Engineer: The target is a bacterial HEPN domain-containing protein: MPPLDDHFKNSKERTGNAYEELHHWIDDNKIKAPEIHDLAKIHENIAYVHERWGEVAVQEFVLHIKEDLEHRLKENLQYFGLFK

The starting design is a 64-residue minibinder: SEREVKALKRRVMELKKKMFVFHKVPRLSIKEFNQLLSLDRQVNEVVPEYKRKEAEYAAELANN

Co-folded model of the target and the binder:
């Protein structure tokens, strides 16, 4: 998993706000890997993020998930010796 | 078999390329996000199969 500091840094660079509470909420809920593919839960999560942190934060939520998926892919490739 | 291992490795590398298209983008549309989730699901299906087939092939070689 990428450290939360990476998510904070990336959000701050993109928006001027680190969105620390948002990123903690994502990681604390442990909904990343197995439940990330549940589109009904994704829709509910997007609506909650929009209500609580606003429209800009919805994109930061999406990008947090993207960053986690990229990191997991890199780790899997390294584990099998396929990462350059 | 060795052929099966090579085919699965090629599939993993194809999925890697498709996922890294999104690496530098500053925004994702809902369509792009759904595509990324689909690619991740495919990786989670293929990588364990690759590991299993690689172990089977290695065990076959060791039994000789």
């Amino acid at each position: 998993m990428p450290p939360l500091d990476d998510h904070f840094k990336n959000s701050k660079e993109r928006t001027g706000n680190a969105y620390e509470e948002l990123h903690h909420w994502i990681d604390d809920n442990k909904i990343k890997a197995p439940e990330i593919h549940d589109l009904a839960k994704i829709h509910e999560n997007i609506a909650y993020v929009h209500e609580r942190w606003g429209e800009v934060a919805v994109q930061e939520f999406v990008l947090h998930i993207k960053e986690d998926l990229e990191h997991r892919l890199k780790e899997n490739l390294q584990y099998f010796g396929l990462f350059k | 078999s060795e052929r099966e291992v090579k085919a699965l490795k090629r599939r993993v590398m194809e999925l890697k390329k498709k996922m890294f298209v999104f690496h530098k983008v500053p925004r994702l549309s809902i369509k792009e996000f759904n595509q990324l989730l689909s690619l991740d699901r495919q990786v989670n299906e293929v990588v364990p199969e690759y590991k299993r087939k690689e172990a089977e092939y290695a065990a076959e070689l060791a039994n000789n």

How does it sit?

Analyst: Two helices and their connecting loop lie against a mostly helical site. The first helix meets target L73, K74, L77 and L82, while the loop touches target Q59, V62, L63 and K66. The second helix runs from target I42 and I65, past H37 and L69, to F80. All structures and outcomes here are a model's predictions, plausible but not measured.

Engineer: What does F to A at binder position 33 do?

Analyst: It is predicted to weaken binding. F33, in the second helix, rests against target I42, V62 and I65, and the alanine design cannot be placed reliably. A methyl group is probably too small for that hydrophobic patch.

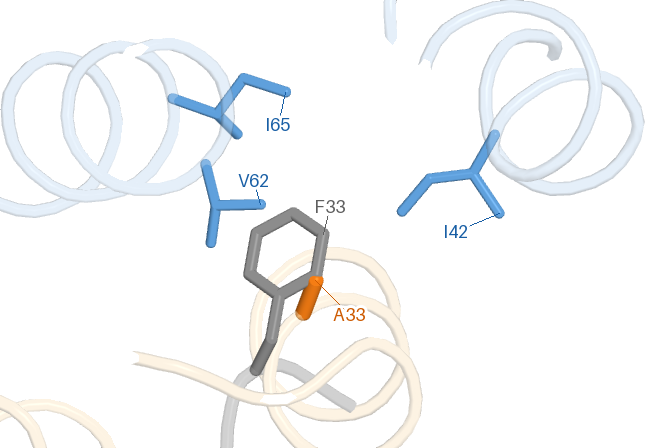
F to A at position 33, with the old side chain gray, the new one orange, and target I42, V62 and I65 blue. These views use one predicted model apiece and draw its polar contacts as dashes; the text goes by what most predictions agree on, which may be fewer bonds.

Engineer: And L to F at position 37?

Analyst: That is computed to be unfavorable. This second-helix leucine only grazes target I36, H37, L39, I65 and L69. With phenylalanine the binding geometry is uncertain, perhaps because the rigid ring does not fit.

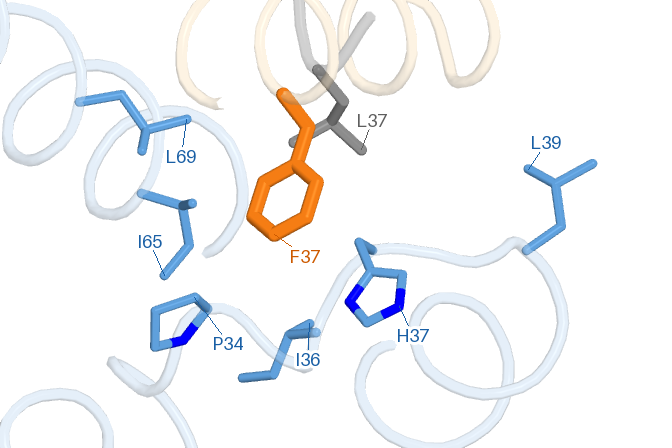
L to F at position 37, near target I36, H37, L39, I65 and L69.

Engineer: What about L to Q at position 28, in the loop?

Analyst: The substitution is expected to reduce affinity. Leucine lies against target V62, L63 and K66, with a backbone hydrogen bond to Q59. Glutamine yields no dependable arrangement, and its polar amide likely suits that greasy surface poorly.

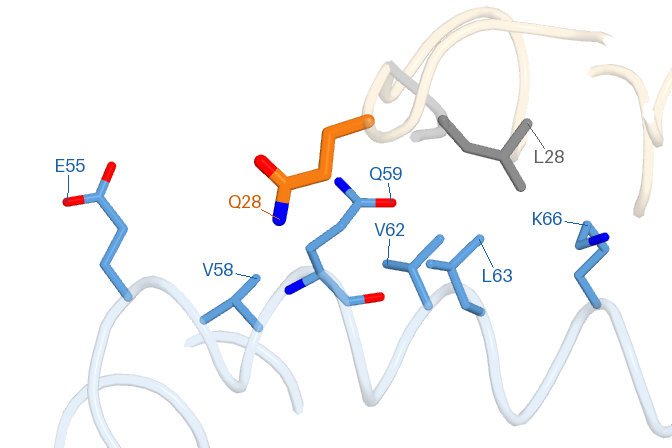
L to Q at position 28, overlaid on the earlier pose, with target Q59, V62, L63 and K66.

Engineer: D to L at position 40?

Analyst: It is inferior by the score. From the second helix, aspartate hydrogen-bonds to target H37, forms a salt bridge with R72 and touches L69. Leucine cannot make those polar interactions, which may explain why its placement is uncertain.

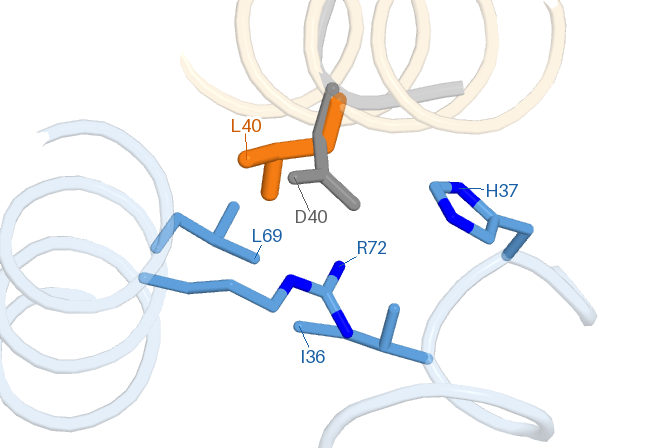
D to L at position 40, overlaid on the earlier pose, with target H37, L69 and R72.

Engineer: Suppose F to Y at position 20 comes with R to H at position 41.

Analyst: Predicted binding is about the same. The first-helix ring shifts from target K74 to L73. On the second helix, histidine packs against and hydrogen-bonds to target H37, which arginine only brushes, but binder D40 loses its own bond there. The changes may cancel, and the start remains the working design.

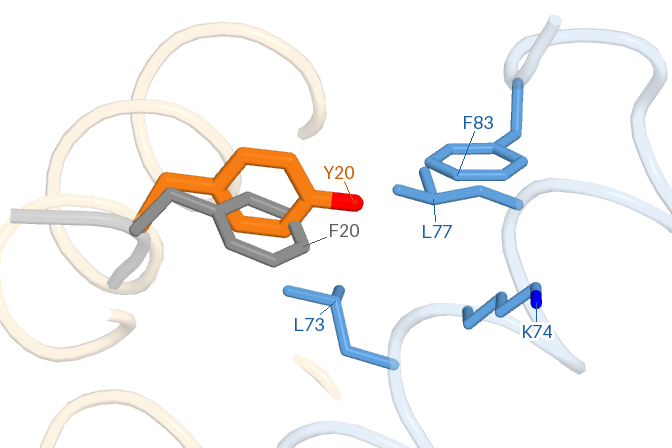
F to Y at position 20, beside target L73, K74 and L77.

Engineer: How does V to N at position 25 fare?

Analyst: It is predicted to strengthen binding and enters the working design. Valine hardly reaches target L63 and K66, whereas with asparagine this loop position makes a backbone hydrogen bond to K66. Binder H23 also gains packing against target E70, so the loop may settle closer.

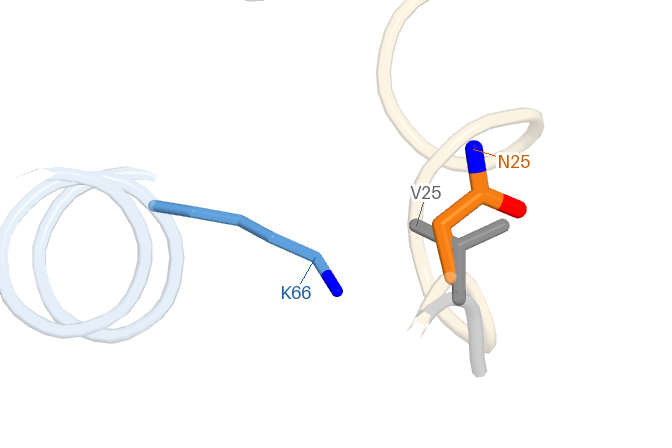
V to N at position 25, with target K66.

Engineer: And N to H at position 34?

Analyst: This is computed to be strongly unfavorable, so asparagine stays. It sits on the second helix, just skimming target L39, and the histidine design has no reliable placement. So light a contact does not explain so large a loss.

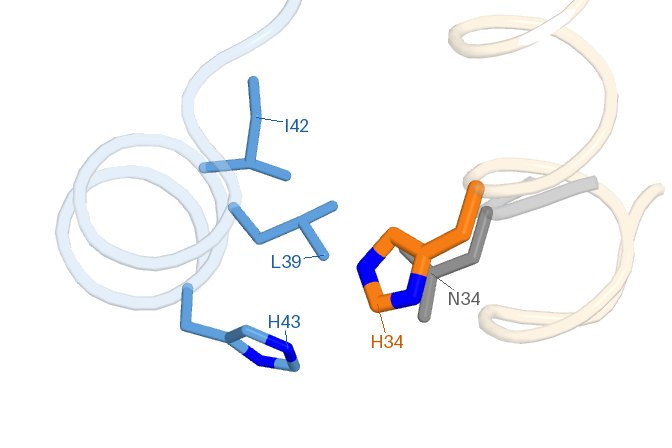
N to H at position 34, near target L39, I42 and H43.

Engineer: What about H to F at position 23?

Analyst: It is expected to enhance affinity greatly and is carried forward. This first-helix position gives up a hydrogen bond to target E70, but its packing spreads from E70 to K66, L69 and L73. Its backbone bond to target K66 persists, though that of binder F22 goes. Broader nonpolar burial probably outweighs the lost bonds.

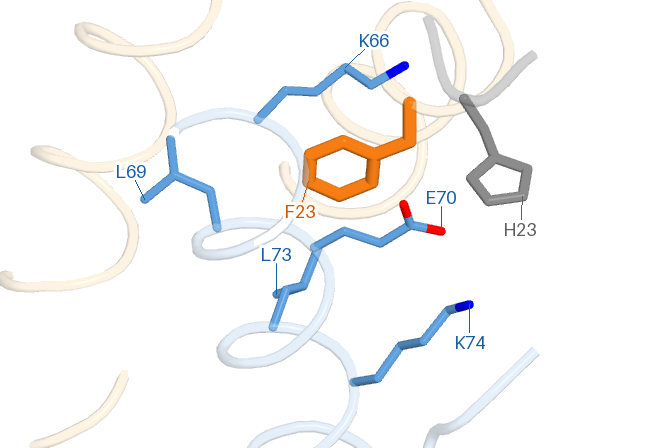
H to F at position 23, with target K66, L69, E70 and L73.

Engineer: Now take N to E at position 25 together with N to H at position 34.

Analyst: The pair is superior by the score, and both join the working design. Glutamate keeps the backbone bond to target K66, and histidine now rests on target L39. Neither earns the credit alone. Histidine's different fate here could reflect binder E25, F23 or both.

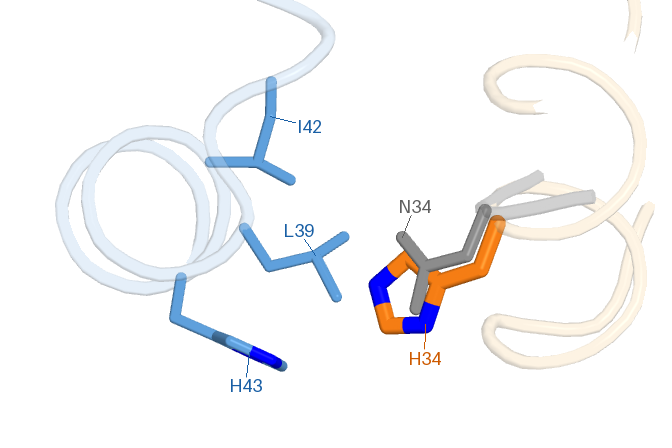
N to H at position 34, shown with target L39, I42 and H43.

Engineer: V to L at position 12?

Analyst: That is computed to be favorable and is kept. Valine, on the first helix, scarcely meets target L77 and L82, while leucine packs against L77 and F80, presumably through its longer reach. Binder E54 also gains target F80, and binder F20 leaves target K74.

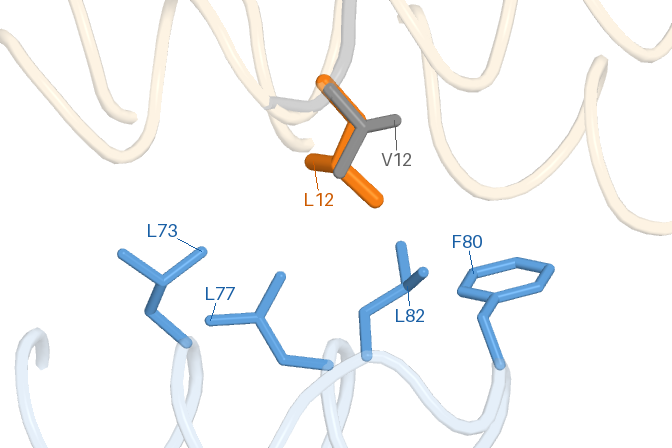
V to L at position 12, among target L73, L77, F80 and L82.

Engineer: What happens with F to I at position 23?

Analyst: Expected affinity is essentially unchanged, so phenylalanine stays. Isoleucine retains the backbone bond to target K66 but packs only against E70, and binder K16 and V43 lose target L73. The contacts do not explain why this thinner packing is tolerated.

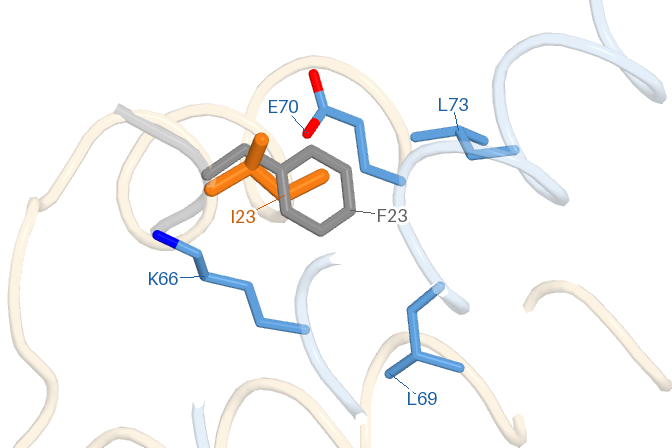
F to I at position 23, with target K66, L69, E70 and L73.

Engineer: And M to L at position 13?

Analyst: It is computed to be neutral, and the working design keeps methionine. Either side chain covers target L82 from the first helix. Binder D40 and N44 gain polar contacts with target R72, while binder K16 loses target L73, with no evident net benefit.

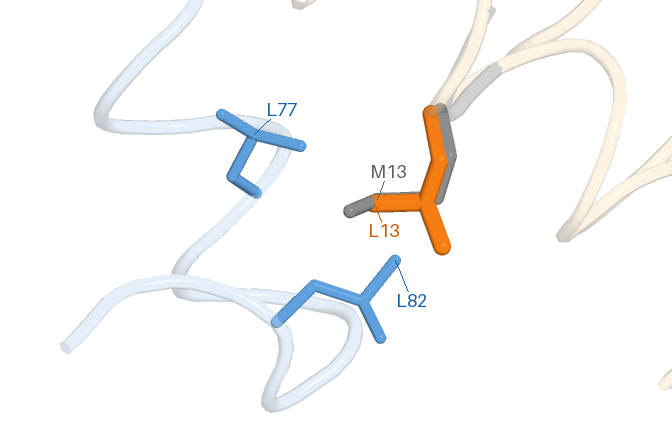
M to L at position 13, beside target L77 and L82.

Engineer: How about K to W at position 16?

Analyst: It is predicted to weaken binding sharply. Lysine lies along target L73 and L77, and tryptophan adds N76, F80 and L82. However, its first-helix neighbor L12 loses target L77 and F80, and binder V43 loses target L73, although binder F20 gains L77. The bulky ring seems to win contacts by displacing useful ones.

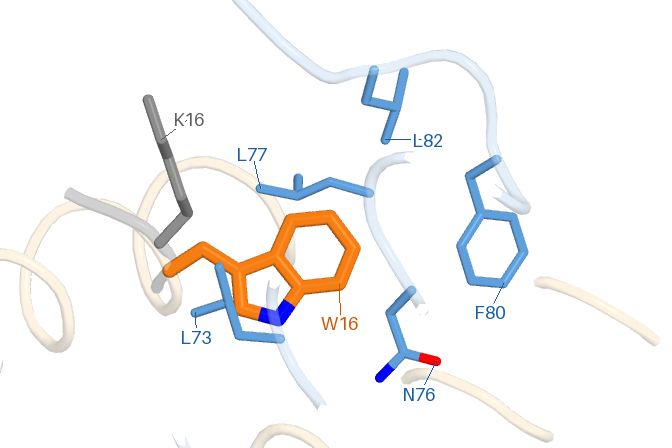
K to W at position 16, with target L73, N76, L77, F80 and L82.

Engineer: What if F to M at position 23 accompanies L to I at position 28?

Analyst: That design is inferior by the score. Methionine touches target E70 and K74, giving up K66, L69 and L73. Isoleucine still meets target V62 and K66, but both positions lose their backbone bonds, and binder R27 leaves target Q59. The loop region may shift, though neither substitution can be blamed separately.

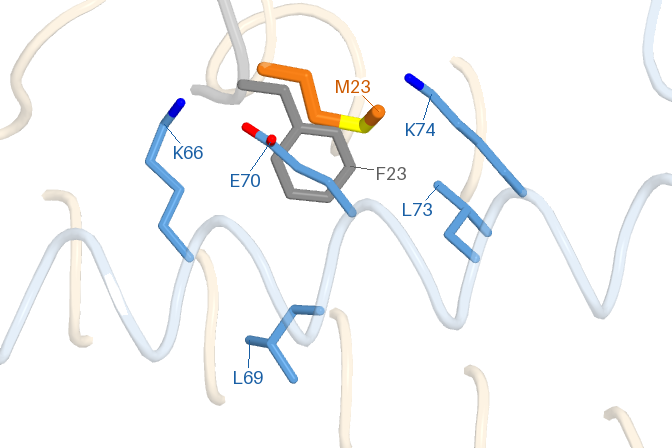
F to M at position 23, near target K66, L69, E70, L73 and K74.

Engineer: F to V at position 20?

Analyst: It is about level by the score, so the working design stands. Phenylalanine touches target L73, whereas valine makes no consistent contact, and binder F33 picks up target I42. The ring at position 20 appears dispensable.

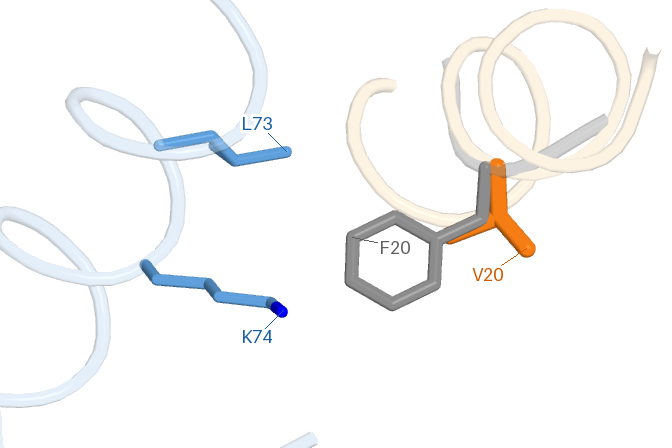
F to V at position 20, with target L73 and K74.

Engineer: And D to Y at position 40?

Analyst: This is expected to reduce affinity. Tyrosine packs against target L69 and R72, but aspartate's hydrogen bond to target H37 disappears, as does the backbone bond from binder R41. As with leucine, nonpolar surface seems a poor exchange for a small polar group here.

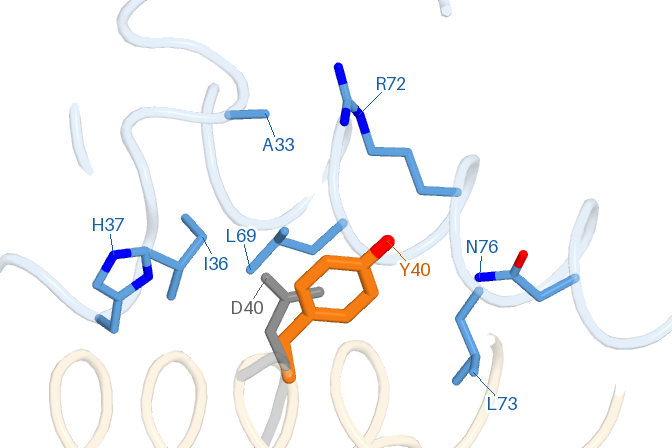
D to Y at position 40, near target H37, L69 and R72.

Engineer: Which design comes out best overall?

Analyst: The working design, with V to L at position 12, H to F at position 23, V to E at position 25 and N to H at position 34. It has a confidently modelled interface and is predicted to bind far more strongly than the start: SEREVKALKRRLMELKKKMFVFFKEPRLSIKEFHQLLSLDRQVNEVVPEYKRKEAEYAAELANN

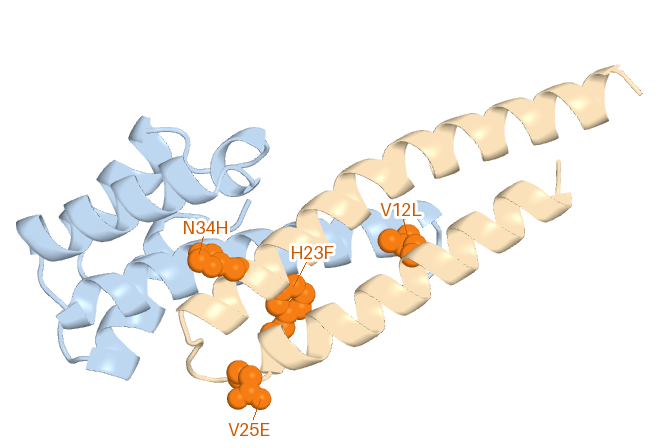
The final complex, with the target pale blue, the binder pale orange, and side chains that differ from the start as orange spheres.

Engineer: So what does this target want from a binder?

Analyst: The predictions favor hydrophobic coverage along the target's helical face: binder F33 and L28 around target V62, phenylalanine or isoleucine at binder position 23 near target E70, and binder L12 against target L77 and F80. They also favor polar anchors, namely binder D40 at target H37 and backbone bonds to target Q59 and K66. Binder H34 is supported only alongside E25 and F23, while positions 13 and 20 tolerate the alternatives tried.

They disfavor shrinking binder position 33 to alanine, putting glutamine at 28, replacing the aspartate at 40 with leucine or tyrosine, and adding large rings at 16 or 37. Extra contacts appear to help only when the surrounding packing largely survives.